# Side chain swaps in a minibinder for microsomal glutathione S-transferase 3

A phenylalanine stands out from a helix of microsomal glutathione S-transferase 3 from Dothideomycetidae, amid a largely nonpolar surface with charged residues at its edges. Our starting design, a 91-residue minibinder, lays its second and third helices against that ring.

Target sequence: MTSIVVPKEYGYVIAATASTFFLSFWHGLRIGSFRKQAGLGYPKAYADSSDMSAADSADKKKAMYLFNCAKRAEDNYHENHASVIAAMLIAGVQYPLTTTGLGVAWMVGRLVYAVGYTRKDKSNGEGRLAGSFFWFAQLALFGLTGWTGIKMVL

Starting binder: SEEDRKLAESLESQANAAADEFDQKAKDNPDSPFKEDRRKNAAALRGLISIVANSPLSDAEKALLFGLMLIMVKILIEVDDDPEVYNAHNL

Folding the sequences together gives this model.
């Protein structure tokens, strides 16, 4: 039986992972004001073409666009979140400090991505490109995770 | 190993050169709406390179991470040339 020793510094990995859960909640809370401005009720997930056609002003159409951007940023976060959680918890066993640093960088990038998505002076969600550096951290976490597994069987 | 150390140093150098490429694109296109995005991504990449370089990782592990960062930088440079590529990949 092979034991896995969890280093003392794994506590930082746990704290970073928990922070990603709070960042998830932040994405959801953030949408409320965008939904209110767009004038869309539940259970509608996104403003569609009929909502846009029914809008009575350019300002209302803009509010619907920004709501869709906020919702899309949240969905993109969730699409990437599960694998990052797993990668952090696995790689952090062997590389707790490096994993924590990459996790923090990832969260900063996710925040910039979401805020950029909803910039009023951008179109087509292009403001999110400012946060693209989260991919550097995410890919590094994936690589460390794979390497952790490879080292265990060598 | 000496081979691992040389590889890590080479890949670190290449990753920093890619960050310089983002900065050069910003200088070459000062009126671009993406100027600040390019500078932010370059700064973030340099920060991540520094974190890895100063880490207690082995030279082989550093080479792995720098290599993966370089692959991603190549993808993002292509996206930066045409933001419609970024949108098409749902990034």
């Amino acid at each position: 039986m092979t034991s896995i020793v969890v280093p003392k510094e794994y506590g930082y990995v746990i704290a970073a992972t928990a922070s990603t859960f709070f960042l998830s909640f932040w994405h959801g809370l953030r949408i409320g004001s965008f939904r209110k401005q767009a004038g869309l009720g539940y259970p509608k997930a996104y403003a569609d073409s009929s909502d846009m056609s029914a809008a009575d002003s350019a300002d209302k159409k803009k509010a619907m666009y920004l709501f869709n951007c906020a919702k899309r940023a949240e969905d993109n976060y969730h699409e990437n979140h599960a694998s990052v959680i797993a990668a952090m918890l696995i790689a952090g066993v062997q590389y707790p400090l490096t994993t924590t640093g990459l996790g923090v960088a990832w969260m900063v990038g996710r925040l910039v991505y979401a805020v950029g998505y909803t910039r009023k002076d951008k179109s087509n969600g292009e403001g999110r490109l400012a946060g693209s550096f989260f991919w550097f951290a995410q890919l590094a976490l994936f690589g460390l995770t794979g390497w952790t597994g490879i080292k265990m069987v060598l | 190993s000496e081979e691992d150390r040389k590889l890590a140093e080479s890949l670190e150098s290449q990753a920093n050169a890619a960050a310089d490429e983002f900065d050069q694109k910003a200088k070459d296109n000062p009126d671009s709406p993406f100027k600040e995005d390019r500078r932010k991504n370059a700064a973030a990449l340099r920060g991540l390179i520094s974190i890895v370089a100063n880490s207690p990782l082995s030279d082989a592990e550093k080479a792995l991470l720098f290599g993966l960062m370089l692959i991603m930088v190549k993808i993002l440079i292509e996206v930066d040339d045409d933001p419609e590529v970024y949108n098409a990949h749902n990034l």

The ring is the target's F136, and the binder's L45, L48, M72, V73 and L76 surround it. Every structure and change in binding described here is a prediction, with no measurement behind it. Each variant is built on and compared with the reference, the best design so far.

1. What does N41I do in the binder's second helix? It ranks worse than the start. Asparagine hydrogen-bonds to the target backbone at L129 and F133, whereas isoleucine only rests against A130. Nearby contacts also shift, but losing those bonds is a likely cost.

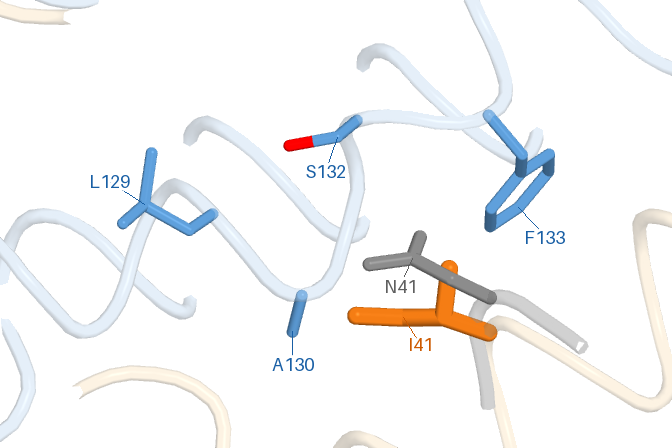
N41I, with the old side chain in gray, the new in orange, and target L129, A130, S132 and F133 in blue. These views use one predicted model apiece and draw its polar contacts as dashes; the text follows the consensus of the predictions, so the two can differ.

2. How does L48D fare, further along that helix? The swap is predicted to be deleterious. Leucine lies against target F136, while the aspartate variant cannot be placed reliably. Burying a charge beside a nonpolar ring is probably costly.

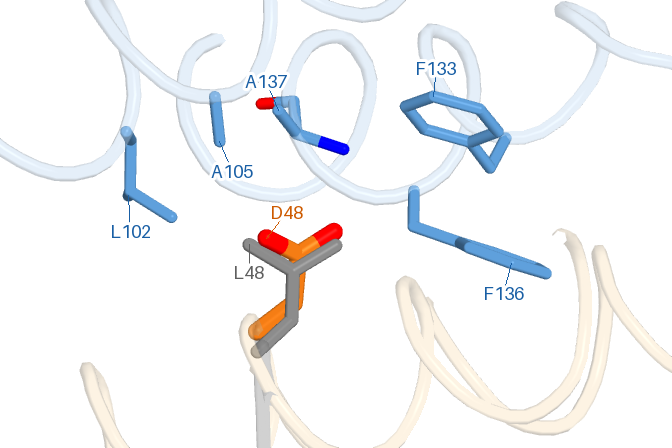
L48D among target L102, A105, F133, F136 and A137.

3. What about Y86Q, in the fourth helix? This variant is a poorer predicted binder. Tyrosine leans on target R128 and L129 and hydrogen-bonds to S132. Glutamine's position is uncertain, though it plausibly lacks the breadth to do both jobs.

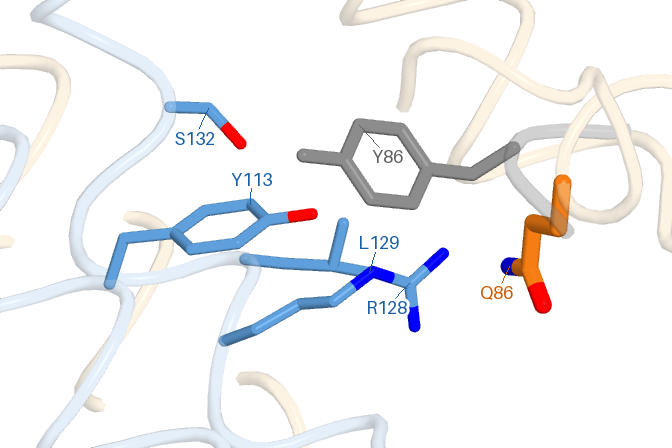
Y86Q near target Y113, R128, L129 and S132.

4. What happens with the pair N41S/L48D? It ranks worse, so the start remains the reference. The original residues supply hydrogen bonds to the target backbone and contact with F136. Neither replacement is modelled with confidence, and serine's own effect is unclear.

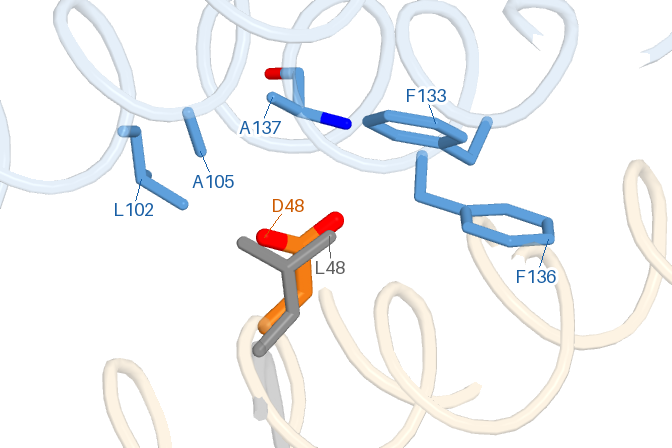
The L48D swap of N41S/L48D, near target F133, F136 and A137.

5. Does V73A, in the third helix, make a difference? It ranks better and becomes the reference. Valine and alanine both touch target F136, so the contacts alone do not explain the gain. Alanine favors helices and may also leave the ring more room.

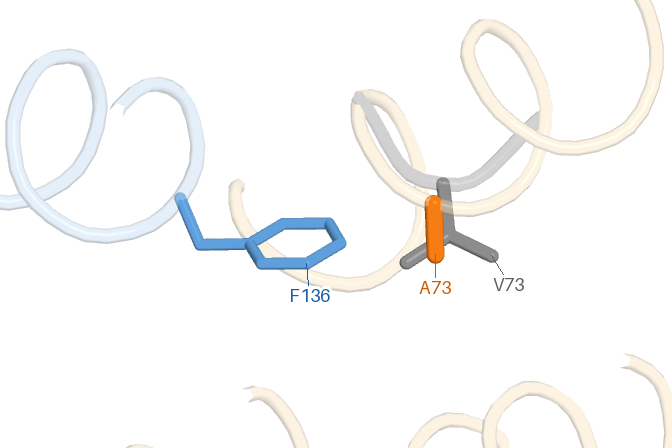
V73A beside target F136.

6. How does the new reference respond to L48N? It ranks far worse with this swap. Leucine's contact with target F136 gives way to an asparagine with no dependable placement. In this background, even an uncharged polar group seems a poor substitute for hydrocarbon.

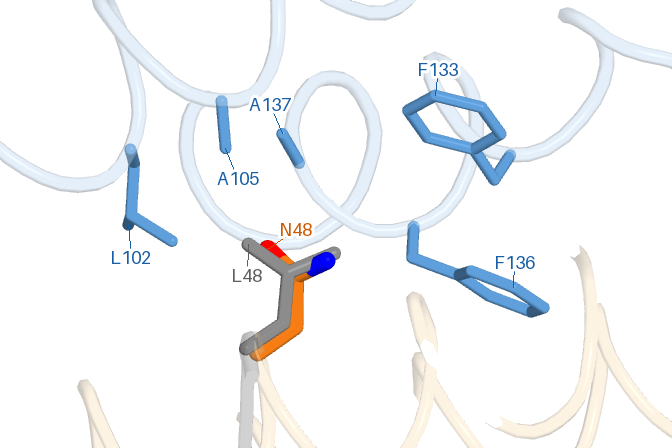
L48N with target L102, A105, F133, F136 and A137.

7. What does L57A do in the loop between the second and third helices? It makes a poorer predicted binder. Leucine reaches target Y95 and T98, but alanine only grazes Y95, and binder L64 loses contact with target W147. The longer side chain probably helps seat this end of the interface.

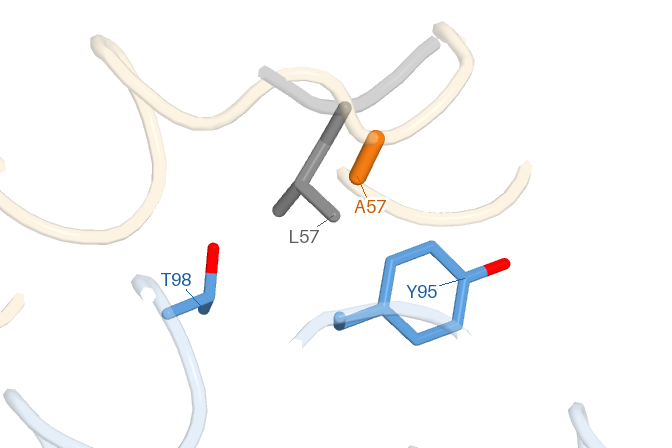
L57A next to target Y95 and T98.

8. What follows from L65Y, in the third helix? The swap is predicted to be strongly deleterious. Leucine fits against target A140 and L144, while tyrosine finds no well-defined position. Its long, rigid ring may be too much for that space.

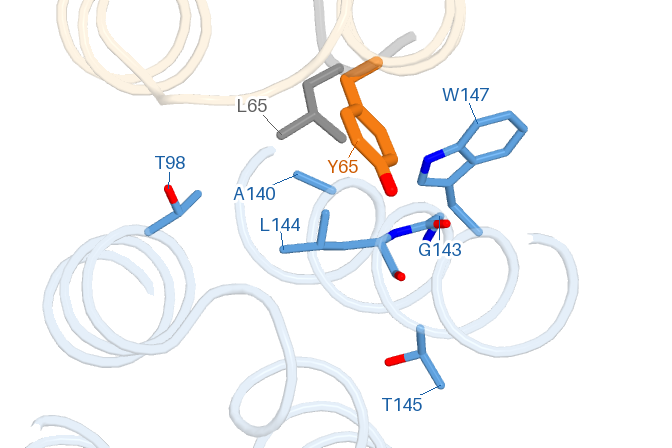
L65Y facing target A140, G143, L144 and W147.

9. How does D37A, early in the second helix, compare? It ranks far better and is carried forward. Aspartate sits against target A130, and alanine against L129. Around it, binder E36 gains a salt bridge to target R119, binder K40 meets A130, and binder N41 hydrogen-bonds to S132. Removing a charge from a nonpolar patch plausibly lets the helix settle more snugly.

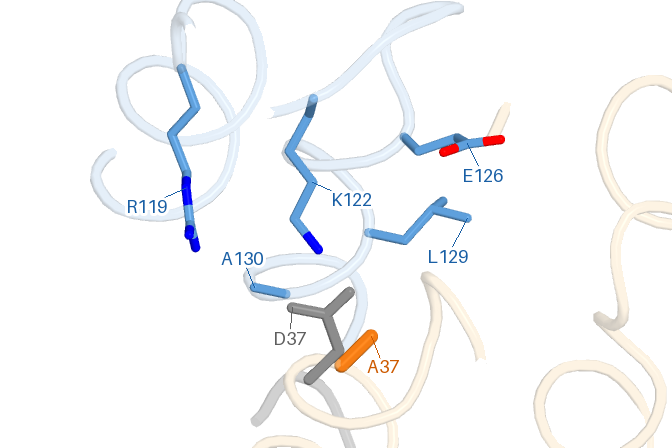
D37A with target R119, K122, E126, L129 and A130.

10. What is the effect of L45Y, in the same helix? The variant is a much poorer predicted binder. Both side chains contact target F136, and binder N41 even gains a hydrogen bond to the backbone of target L129. The contacts leave this result unexplained, although crowding is possible.

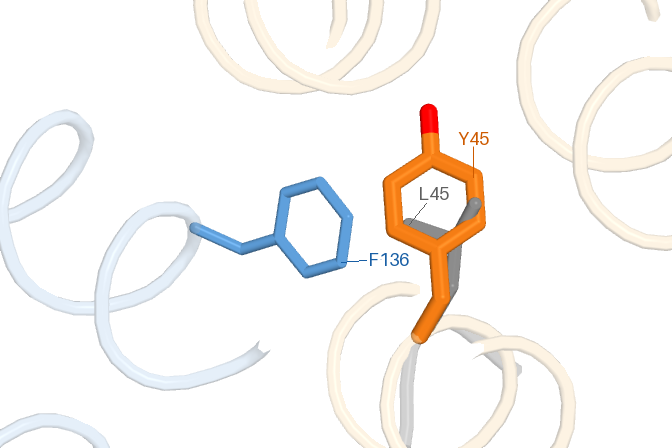
L45Y alongside target F136.

11. Where does L48T rank? Far worse than the reference. Leucine touches target F136, but the threonine variant yields no trustworthy arrangement. Threonine is shorter, more polar and less comfortable in a helix, any of which could matter in this background.

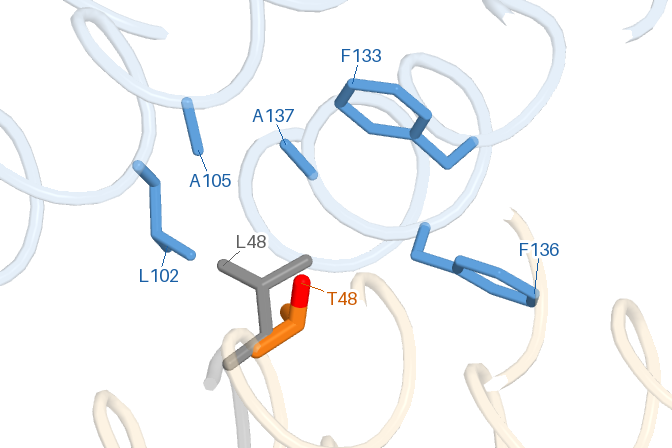
L48T near target L102, A105, F133, F136 and A137.

12. What comes of F34S/L64F, which changes a loop and the third helix together? The pair is predicted to be strongly deleterious. Serine gives up F34's hold on target L129, while phenylalanine at 64 keeps target G143 but loses W147. Other contacts rearrange, including the loss of binder N41's bond to target S132. Either swap, or both, could be responsible.

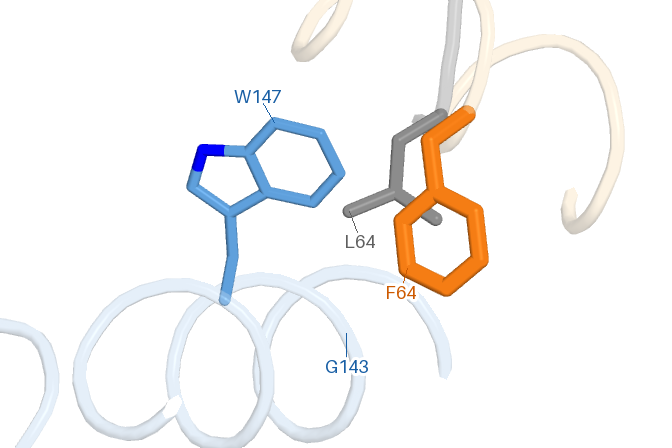
The L64F swap of F34S/L64F, with target G143 and W147.

13. And A44G, in the middle of the second helix? It is predicted to be beneficial and joins the reference. Glycine keeps little of alanine's contact with target F133, and binder N41 loses its bond to target S132. However, binder L48 and I51 now reach target A137 and G101, and binder S55 hydrogen-bonds to target T98. Dropping the methyl group may let the helix's far end lie closer.

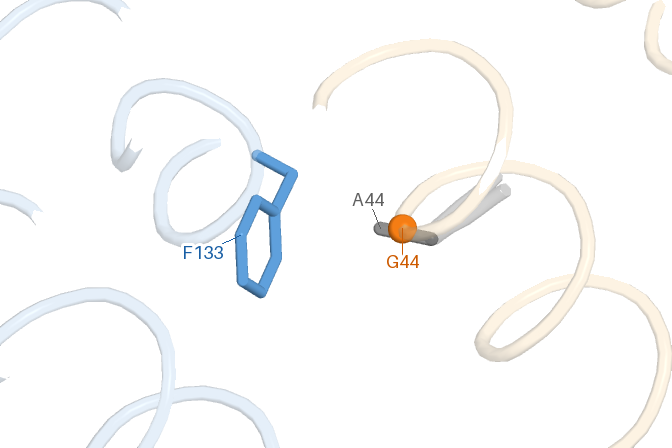
A44G opposite target F133.

14. How does M69K play out in the third helix? It ranks far worse. Methionine nestles against target F136, whereas lysine merely brushes L102, F136 and A140, and the bond from binder S55 to target T98 disappears. These nonpolar surroundings probably offer nothing to offset a buried charge.

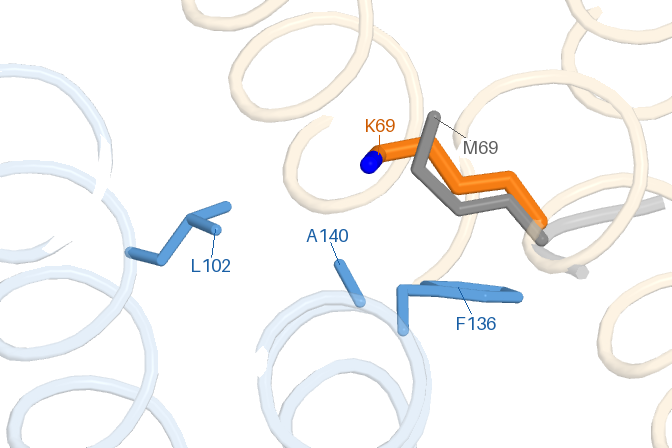
M69K among target L102, F136 and A140.

15. What do the swaps L48N/D80M do together? They give a better predicted binder, and both enter the reference. Asparagine retains leucine's contacts with target F136 and A137 but loses A105. At the end of the third helix, methionine reaches target L129, where aspartate has no lasting partner. Among other shifts, binder N41 gains hydrogen bonds to target S132 and the L129 backbone. This variant alone cannot divide the credit.

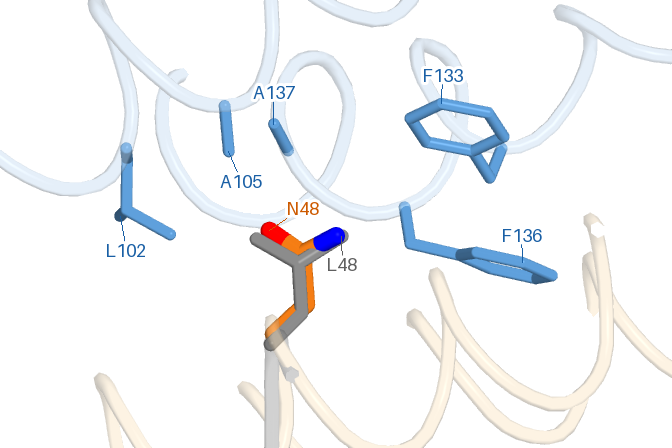
The L48N swap of L48N/D80M, near target A105, F136 and A137.

16. Does K40L, in the second helix, change the ranking? It is predicted to be neutral, so lysine stays. Lysine touches target V112 and A130, leucine touches A130 and F133, and binder E36 adds a salt bridge to target K122. The exchange appears roughly even.

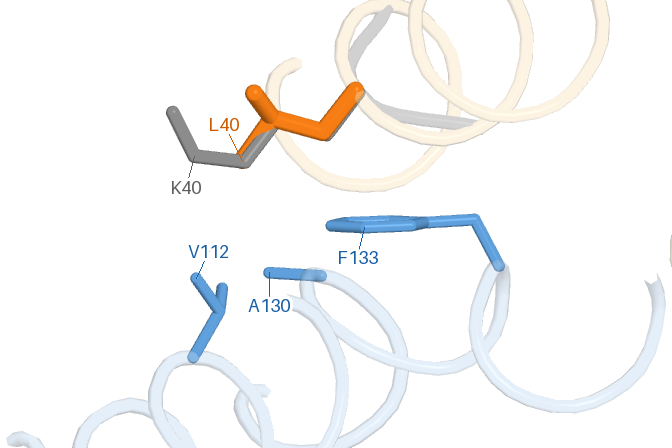
K40L with target V112, A130 and F133.

17. What if N48L restores the original leucine? The variant ranks about the same, and the reference keeps asparagine. Leucine regains target A105, while binder I51 loses target G101 and L102 and binder N90 loses its bond to target R72. Since the gain in variant 15 survives this reversal, D80M is its likely source. Why asparagine is tolerated here but costly in variant 6 is unclear, though the intervening swaps may reseat the helix.

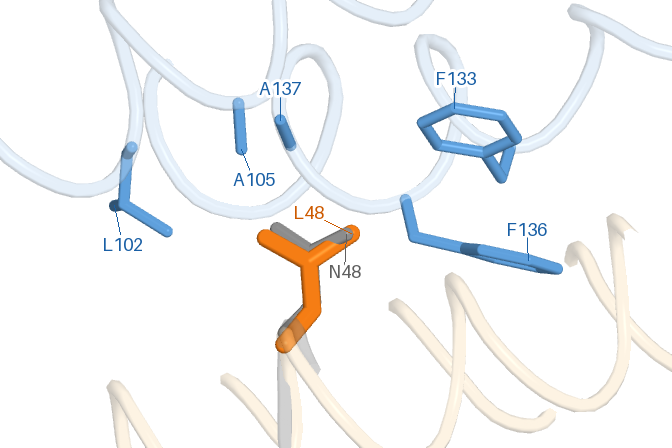
N48L beside target A105, F136 and A137.

18. How does N48I compare? It is predicted to be neutral, leaving the reference unchanged. Isoleucine keeps target F136 and A137 and adds A105 and F133, so touching more of the target does not necessarily improve predicted binding.

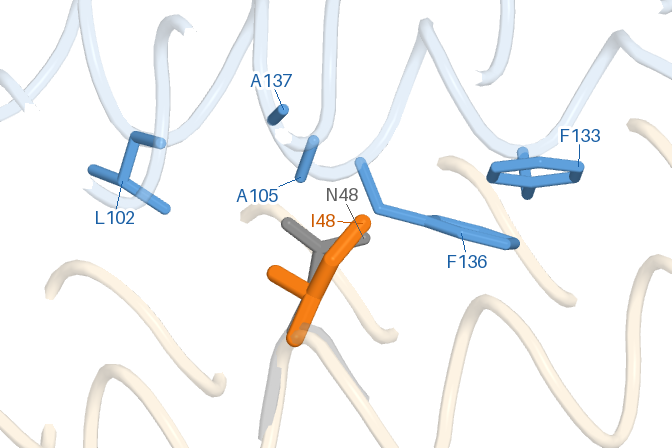
N48I among target A105, F133, F136 and A137.

The best design overall is variant 15, which carries D37A/A44G/L48N/V73A/D80M. It ranks far better than the start, and its interface is predicted with confidence.

Final binder: SEEDRKLAESLESQANAAADEFDQKAKDNPDSPFKEARRKNAAGLRGNISIVANSPLSDAEKALLFGLMLIMAKILIEVMDDPEVYNAHNL

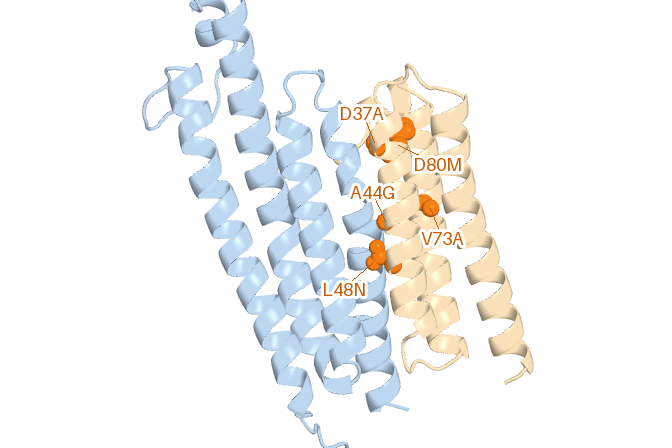
The final complex, with the target in pale blue, the binder in pale orange and side chains that differ from the start as orange spheres.

What does this target want from a binder? The predictions favor a nonpolar core of modest side chains, with binder L45, M69, M72, A73 and L76 around target F136 and binder L65 against target A140 and L144. At one end, they prefer leucine to alanine at binder position 57, near E61 and its polar links to target Y95, W147 and K151. At the other, they favor covering target L129 with alanine at binder position 37 and methionine at 80, alongside F34 and Y86.

Smaller residues are preferred at binder positions 44 and 73, and asparagine at 41, where it can hydrogen-bond to the target backbone. Position 48 depends on context: leucine outranks the polar replacements in earlier backgrounds, but leucine, isoleucine and asparagine are about level in the final one. The predictions argue against charge on the nonpolar face, as with aspartate at 37 or 48 or lysine at 69, against tyrosine at 45 or 65, and against trading the ring at 86 for glutamine.